The site on this target, a nuclear transport factor 2 family protein from Gammaproteobacteria, mixes aromatic and aliphatic side chains with charged ones. A binder has to cover the greasy surfaces without stranding polar groups away from water. Every structure and binding outcome here is computed, and nothing is measured.

Target sequence: MKKHLYWLTLMVFISFNAIASDDSDRAKIKKTARLYIESQIQVNSKLMESALDRRLAKRTYWTNKAGEEIILESDYEIMIKVADSYNKDGDRFPENPKIQIDILDTEQNVASVKLTVDDWVDYMHLYKNKAGEWKIINVLWQFHNTLKHSSAVSGS

Starting 80-residue minibinder: AEKTLEKYKDDPELRVLAPIFIDFVEKVNSGELTGDDPDFDEILDIVSKNIVAKSFFVDLSFELGQKNKDLENFFDIIVN

Structure prediction before any mutation:
């Protein structure tokens, strides 16, 4: 009777720890994606530093006024500048910004995430380092409506 | 521009590009260049091919300020 109780207790404990570990990783993944966008809203580059791998590649597809296709790229250092200055005057985001974070998939130490904000979408790849921290290493983004953002530049 | 120029003073390609970028940002901020100007596509082409030039342009734009909606919209494309 005591042997069966120990085995049942062990099986429950193992299952609870596995569920808690998976939930912890998903919570950290969502937190990392949220720190990425909150760093820009709050004008706080320390939040961006905590969210990004230093090897970050952030890219978008754009078509210029002449109809030429380009890929625009930002790196870690550019994104730190962006976090520190983009919303410096408090006018680049609405008062209550829409932030939606969808984990698309996870496997062991990697994840794919969709971050949706008012004017654009960020598709992200994250990895978990040896310290158990989740870092963004790739971003592919685009405006929801490229015509809205090209009216002054005449691009599409 | 003095802070950005000092930061990048040892880059010979930026020595050529810096006057071009400074002139562009100042003219857009003053309203002399509008969003229709083909110089916007020229700047996009440069920064799409040279990330150090993009880093310079970003620092410069923050130092000089984005005082015109055309520059704000252009900057949103570059950094978002």
């Amino acid at each position: 009777m005591k042997k069966h109780l120990y085995w049942l207790t062990l099986m429950v404990f193992i299952s609870f720890n596995a569920i808690a570990s998976d939930d912890s990783d998903r919570a950290k993944i969502k937190k990392t994606a949220r720190l990425y966008i909150e760093s820009q809203i709050q004008v706080n580059s320390k939040l961006m530093e905590s969210a990004l791998d230093r090897r970050l590649a952030k890219r978008t597809y754009w078509t210029n006024k002449a109809g030429e296709e380009i890929i625009l790229e930002s790196d870690y250092e550019i994104m730190i500048k962006v976090a520190d200055s983009y919303n410096k005057d408090g006018d680049r985001f609405p008062e209550n910004p829409k932030i939606q974070i969808d984990i698309l998939d996870t496997e062991q130490n990697v994840a794919s995430v969709k971050l949706t904000v008012d004017d654009w979408v960020d598709y992200m790849h994250l990895y978990k380092n040896k310290a158990g921290e989740w870092k963004i290493i790739n971003v592919l983004w685009q405006f929801h409506n490229t015509l809205k953002h090209s009216s002054a530049v005449s691009g599409s | 521009a003095e802070k950005t120029l000092e930061k990048y003073k040892d880059d010979p390609e930026l020595r050529v590009l810096a006057p071009i970028f400074i002139d562009f940002v100042e003219k857009v901020n003053s309203g002399e260049l509008t969003g229709d100007d083909p110089d916007f596509d020229e700047i996009l082409d440069i920064v799409s091919k040279n990330i150090v030039a993009k880093s310079f342009f970003v620092d410069l734009s923050f130092e000089l300020g984005q005082k015109n909606k055309d520059l704000e919209n252009f900057f949103d494309i570059i950094v978002n």

Each round makes swaps in the parent, the best binder so far.

## Round 1

With D41N/I77L, the binder is expected to bind far less tightly. In the parent, Asp41 on helix 3 hydrogen-bonds to the backbone of target Lys65 and Ala66, while Ile77 on helix 5 rests against target Trp62 and Val153. The swaps remove a charge and move a branch point, but the variant cannot be placed reliably, so its contacts offer no explanation.

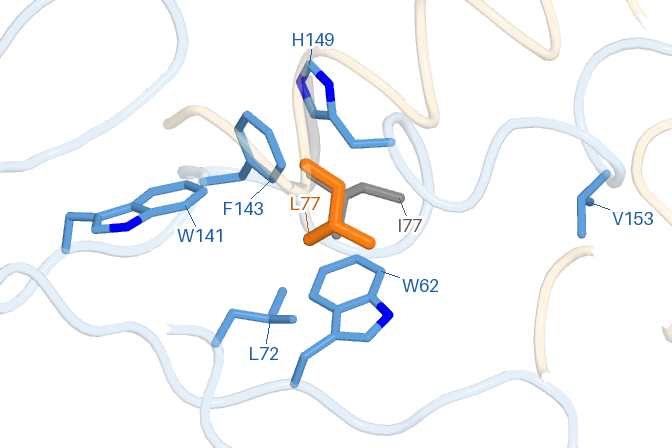
I77L near target Trp62, Phe143 and Val153, with the old side chain gray, the new one orange and target residues blue. Only one of the repeated predictions is pictured each time, with dashes for its possible hydrogen bonds; the text goes by what most predictions agree on, which may be fewer bonds.

## Round 2

Benchmarked against the parent, F74T/D76S ranks lower for predicted binding. On helix 5, Thr74 trades the phenyl ring's contact with target Val153 for a hydrogen bond to target Ser151. Binder Asp76 hydrogen-bonds to target Tyr86 and forms a salt bridge with target Arg92. Serine still bonds to the arginine but loses the tyrosine and the charge pairing, a plausible cost.

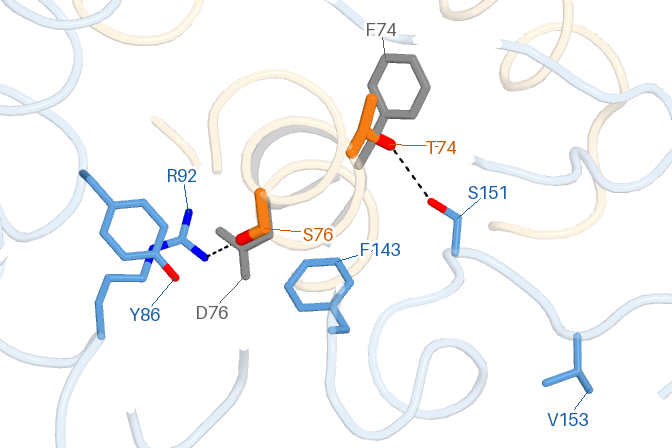
D76S and F74T with target Tyr86, Arg92, Ser151 and Val153.

## Round 3

G35Y/I77N is predicted to leave binding about unchanged. The binder's loop residue Tyr35 lays a ring against target Trp62, replacing glycine's backbone bond to target Ala152. Binder Asn77 stays on Trp62 and adds hydrogen bonds to target His149 and the Lys148 backbone. Binder Asp41 loses some of its hold on the target, so gains and losses may cancel.

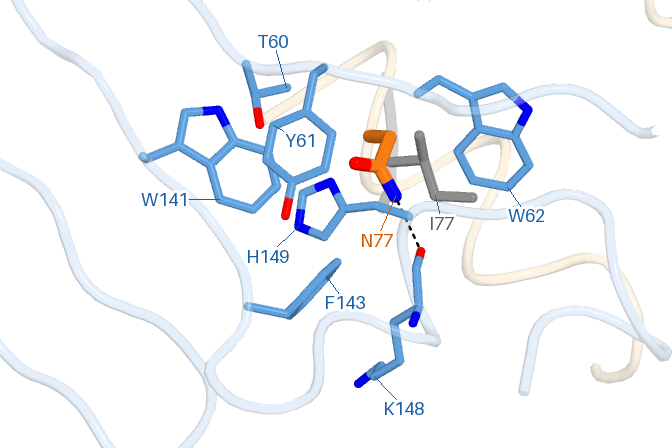
I77N with target Trp62, Lys148 and His149.

## Round 4

The predicted affinity of E72K/I78V comes out about even with the parent's. On helix 5, Glu72 sits near the like charge of target Asp91, whereas lysine forms salt bridges with target Asp89 and Asp91. Binder residue 78 only grazes the target either way. The better charge match brings no net gain, perhaps because exposed salt bridges compete with water.

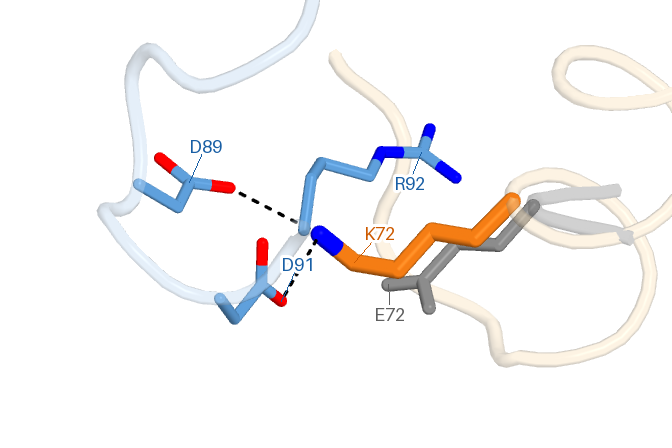
E72K with target Asp89, Asp91 and Arg92.

## Round 5

With S55R/V58A/E72V, the binder is expected to bind much less tightly. On helix 4, Arg55 pairs with target Asp75 and Glu77, which serine does not, but Ala58 nearly loses valine's contact with target Lys81. Binder Val72 only brushes target Arg92, and binder Phe62 leaves target Lys81 and Val82. The new salt bridges may not repay the lost packing.

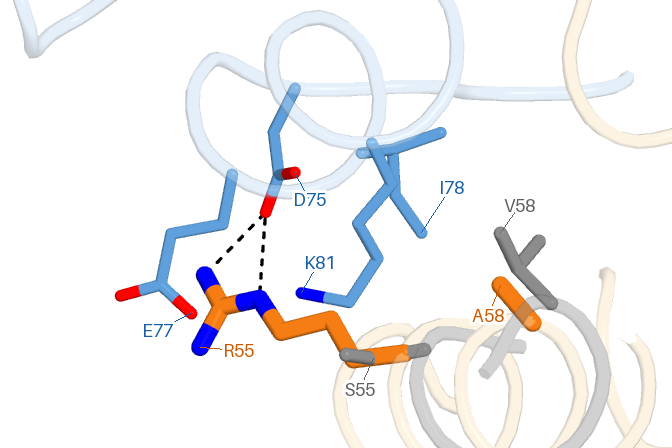
S55R and V58A with target Asp75, Glu77, Ile78 and Lys81.

## Round 6

Against the parent, I77Y/V79M ranks far lower for computed binding. Binder Tyr77 keeps the contact with target Trp62, and Met79, also on helix 5, extends from target Val82 to Lys81. The binder shifts, and its Leu44 and Ile51 come off target Leu72 and Ile78 respectively. The added bulk may disturb how the helices seat.

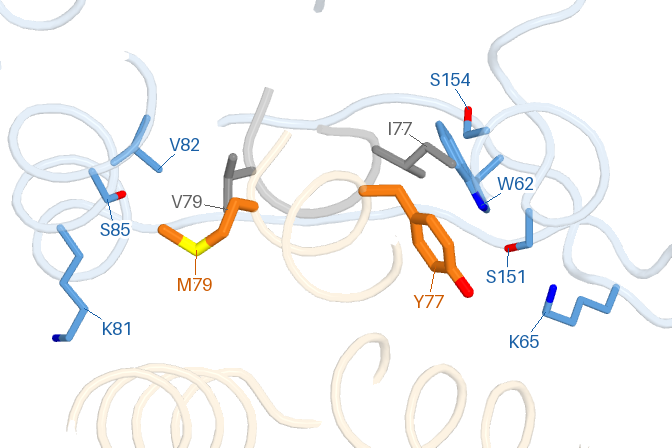
I77Y and V79M with target Trp62, Lys81, Val82 and Ser151.

## Round 7

E72L/N80H is predicted to make a better binder, and it becomes the parent. Binder Leu72 makes little contact but removes the acid near target Asp91. At the binder's C-terminus, His80 keeps asparagine's backbone bonds to target Lys58 and Trp141, its hydrogen bond to target Tyr86, and its packing on target Tyr86, Trp120 and Trp141. It also reaches target Phe143. A polar ring seems suited to this aromatic cluster, though either swap could supply the gain.

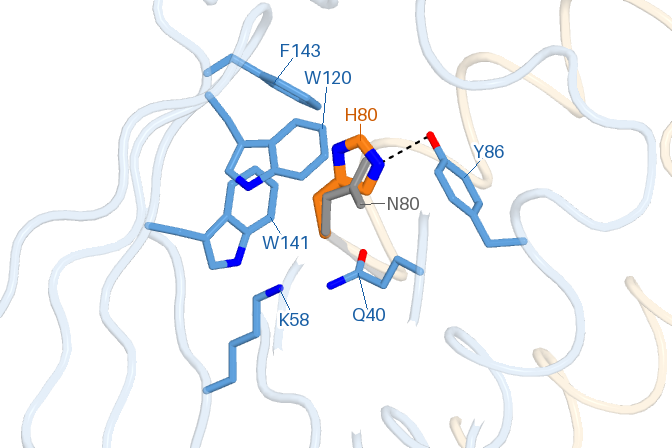
N80H with target Lys58, Tyr86, Trp120, Trp141 and Phe143.

## Round 8

The modelled affinity of G35K/D76W falls behind the new parent's. Binder Lys35 keeps glycine's backbone bond to target Lys65 and adds contact with target Ser156. Binder Trp76 spreads over target Val82, Ser85, Tyr86 and Arg92 but gives up aspartate's hydrogen bond and salt bridge. Broader coverage may be a poor exchange for those polar links.

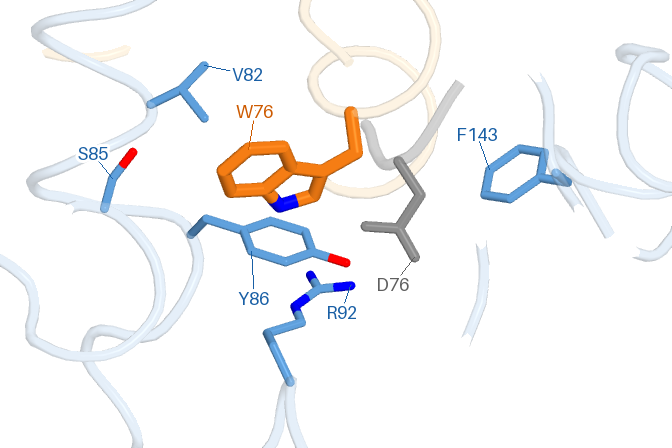
D76W with target Val82, Ser85, Tyr86 and Arg92.

## Round 9

With S55E/D76V/H80I, the binder is expected to bind far more weakly. Binder Glu55 brings a negative charge close to target Asp75. Binder Val76 and Ile80 both lie against target Tyr86, but neither side chain can hydrogen-bond to it as the old ones do, and the salt bridge to target Arg92 goes too. Repulsion and lost bonds may both contribute.

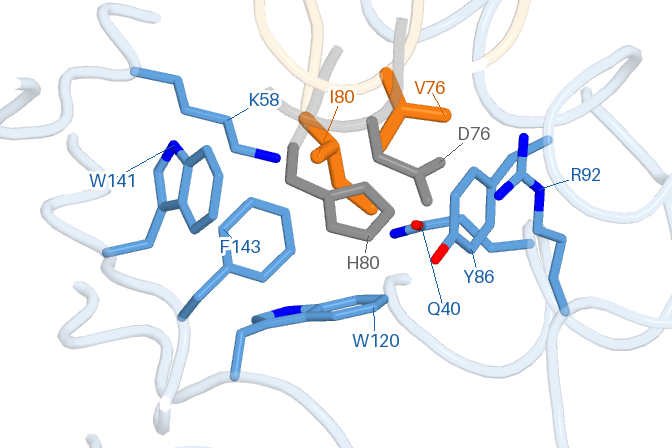
H80I and D76V with target Tyr86, Arg92, Trp120 and Trp141.

## Round 10

Benchmarked against the parent, F40L/I77A ranks higher for predicted binding and is carried forward. Residue 40, on the binder's helix 3, has no lasting target contact before or after. Binder Ala77 still meets target Trp62, which binder Leu44 now reaches too, while binder Asn73 gains target Phe143 and binder Val58 gains target Ile78. The smaller side chains may let the helices settle differently.

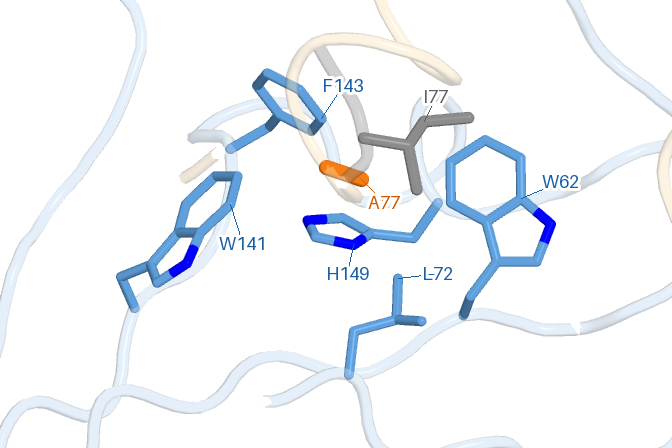
I77A with target Trp62, Trp141 and Phe143.

## Round 11

Against this parent, V58F/D70N is predicted to leave a much poorer binder. Binder Phe58 gives up valine's contact with target Ile78 and covers target Lys81, Val82 and Ser85. Binder Phe62, one turn along, loses target Lys81, Val82 and Tyr86, which suggests the rings compete for one surface. On helix 5, Asn70 loses aspartate's backbone bond to target Gly155.

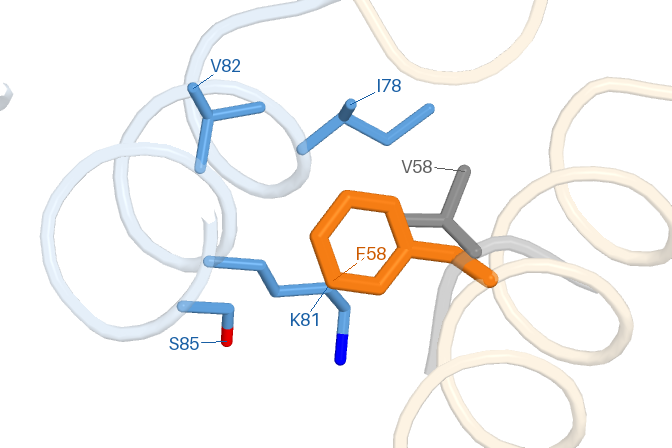
V58F with target Ile78, Lys81, Val82 and Ser85.

## Round 12

The computed affinity of D76M/H80V comes out behind the parent's. Binder Met76 touches target Tyr86 but forfeits the hydrogen bond to it and the salt bridge to target Arg92. Binder Val80 leaves target Tyr86, Trp120 and Trp141 for Val82. Nonpolar chains again appear to be poor substitutes for the acid and the ring, though their effects are not separated.

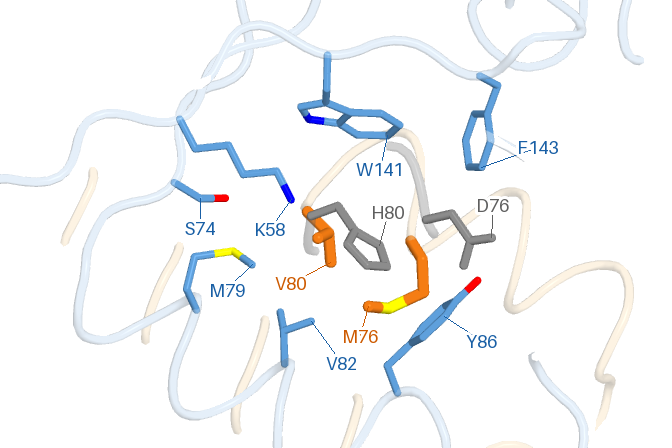
H80V and D76M with target Val82, Tyr86 and Trp141.

## Round 13

With Q66L/A77I, the binder is expected to bind about as tightly as the parent, which stays. In the loop after helix 4, Leu66 skims target Arg92, where glutamine has no persistent contact. Binder Ile77 extends beyond target Trp62 to Phe143, Ser150 and Ser151. Binder Leu44 and Val58 lose the contacts gained in round 10, possibly offsetting this.

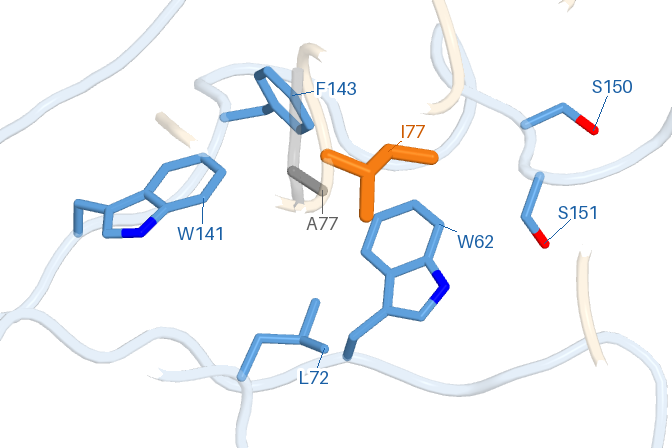
A77I with target Trp62, Phe143, Ser150 and Ser151.

## Round 14

Y8R/I51M/L71F ranks about level with the parent for predicted binding. On helix 1, Arg8 puts a positive charge near target Lys81, which tyrosine hardly touches. On helix 4, Met51 keeps target Asp75 but exchanges target Ile78 for Glu73 and Ser74. On helix 5, Phe71 lies against target Ser154 and Gly155, where leucine makes little contact. The extra packing may balance the repulsion.

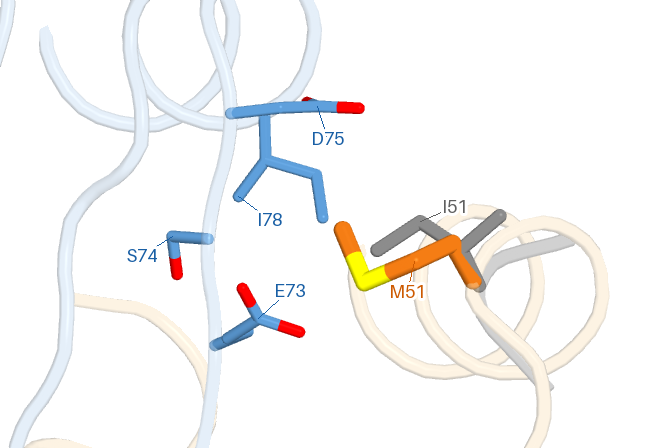
I51M with target Glu73, Ser74, Asp75 and Ile78.

## Round 15

A77W/V79S/H80Y is predicted to leave a far poorer binder. Binder Trp77 reaches past target Trp62 to Phe143, while binder Asn73 loses that phenylalanine. Binder Ser79 drops valine's backbone bond to target Ser74. Binder Tyr80 stays in the aromatic cluster and hydrogen-bonds to target Gln40 but loses the backbone bond to target Lys58. The larger rings may displace helix 5.

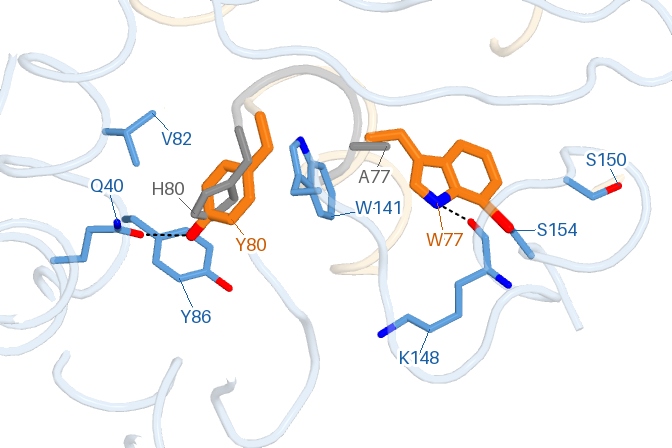
H80Y and A77W with target Gln40, Tyr86, Trp141 and Lys148.

## Round 16

The predicted affinity of F62Y/I78V trails the parent's. Binder Tyr62 covers the same target residues as phenylalanine, Lys81, Val82, Ser85 and Tyr86, but loses a backbone bond to target Lys88. Binder Asp76 also loses its hydrogen bond to target Tyr86. Binder Val78 remains peripheral and was tolerated in round 4, so suspicion falls on the added hydroxyl.

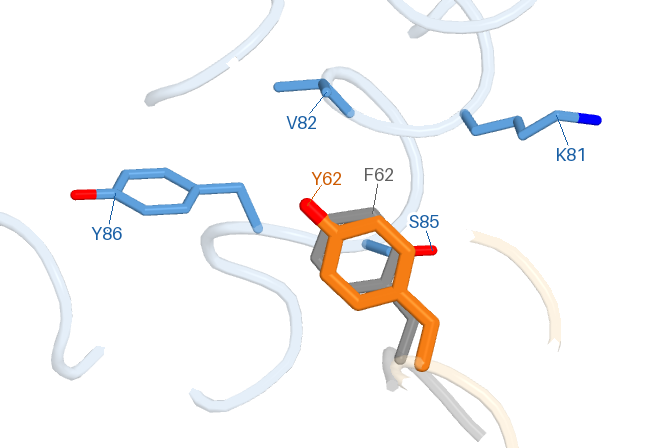
F62Y with target Lys81, Val82, Ser85 and Tyr86.

## Round 17

With L40F/Q66L/A77I, the binder is expected to bind more tightly, and it becomes the parent. Binder Ile77 adds target Phe143 to alanine's contact with Trp62, and binder Asp41 regains its bond to the target's Ala66 backbone. Binder Phe40 and Leu66 only graze target Lys65 and Arg92 respectively. This variant differs from round 13 only by Phe40, so that residue appears to help in this setting, although its slight contact does not explain why.

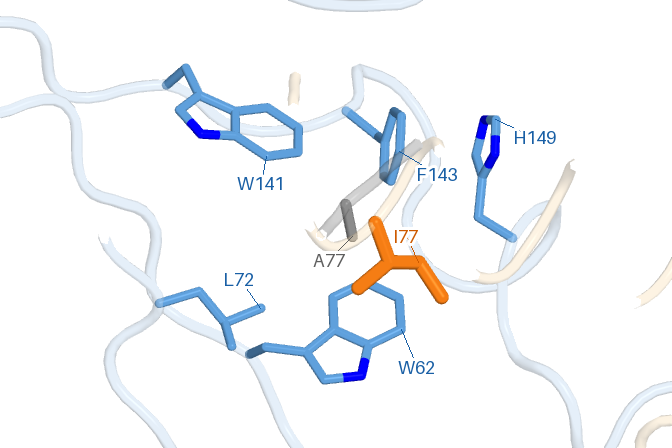
A77I with target Trp62, Trp141 and Phe143.

## The final design

The round 17 variant is the overall best, with a confidently modelled interface and far better predicted binding than the start. Both round 10 swaps are reversed, leaving Q66L/E72L/N80H as the net change.

Final sequence: AEKTLEKYKDDPELRVLAPIFIDFVEKVNSGELTGDDPDFDEILDIVSKNIVAKSFFVDLSFELGLKNKDLLNFFDIIVH

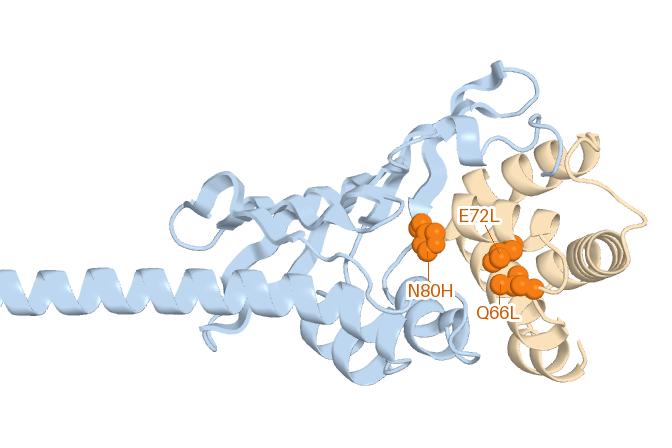
The whole final complex, with the target pale blue, the binder pale orange and side chains that differ from the start as orange spheres.

## What this target wants

Since the swaps come in groups, most single-position preferences are inferences. The predictions favor a polar ring, histidine, at binder position 80, among target Tyr86, Trp120 and Trp141, with backbone bonds to target Lys58 and Trp141. They favor aspartate at binder position 76, hydrogen-bonded to target Tyr86, as every variant replacing it falls behind. Binder position 77 suits a small or medium side chain against target Trp62, with isoleucine, alanine and asparagine all tolerated in some setting.

Along helix 4, the predictions favor Val58 and Phe62 against the target helix bearing Lys81 and Val82, supported by binder Ile51, Lys54 and Asp59. On helix 3, the best design keeps Asp41 bonded to the target's backbone, Leu44 on target Ile70 and Leu72, and Phe40 at the edge. It carries leucines at binder positions 66 and 72, near target Arg92.

The models argue against large aromatics at binder positions 58 and 77, purely aliphatic residues at 76 and 80, and a hydroxyl on the ring at 62. They also caution against trading established packing for extra salt bridges, which bring no net predicted gain in these rounds.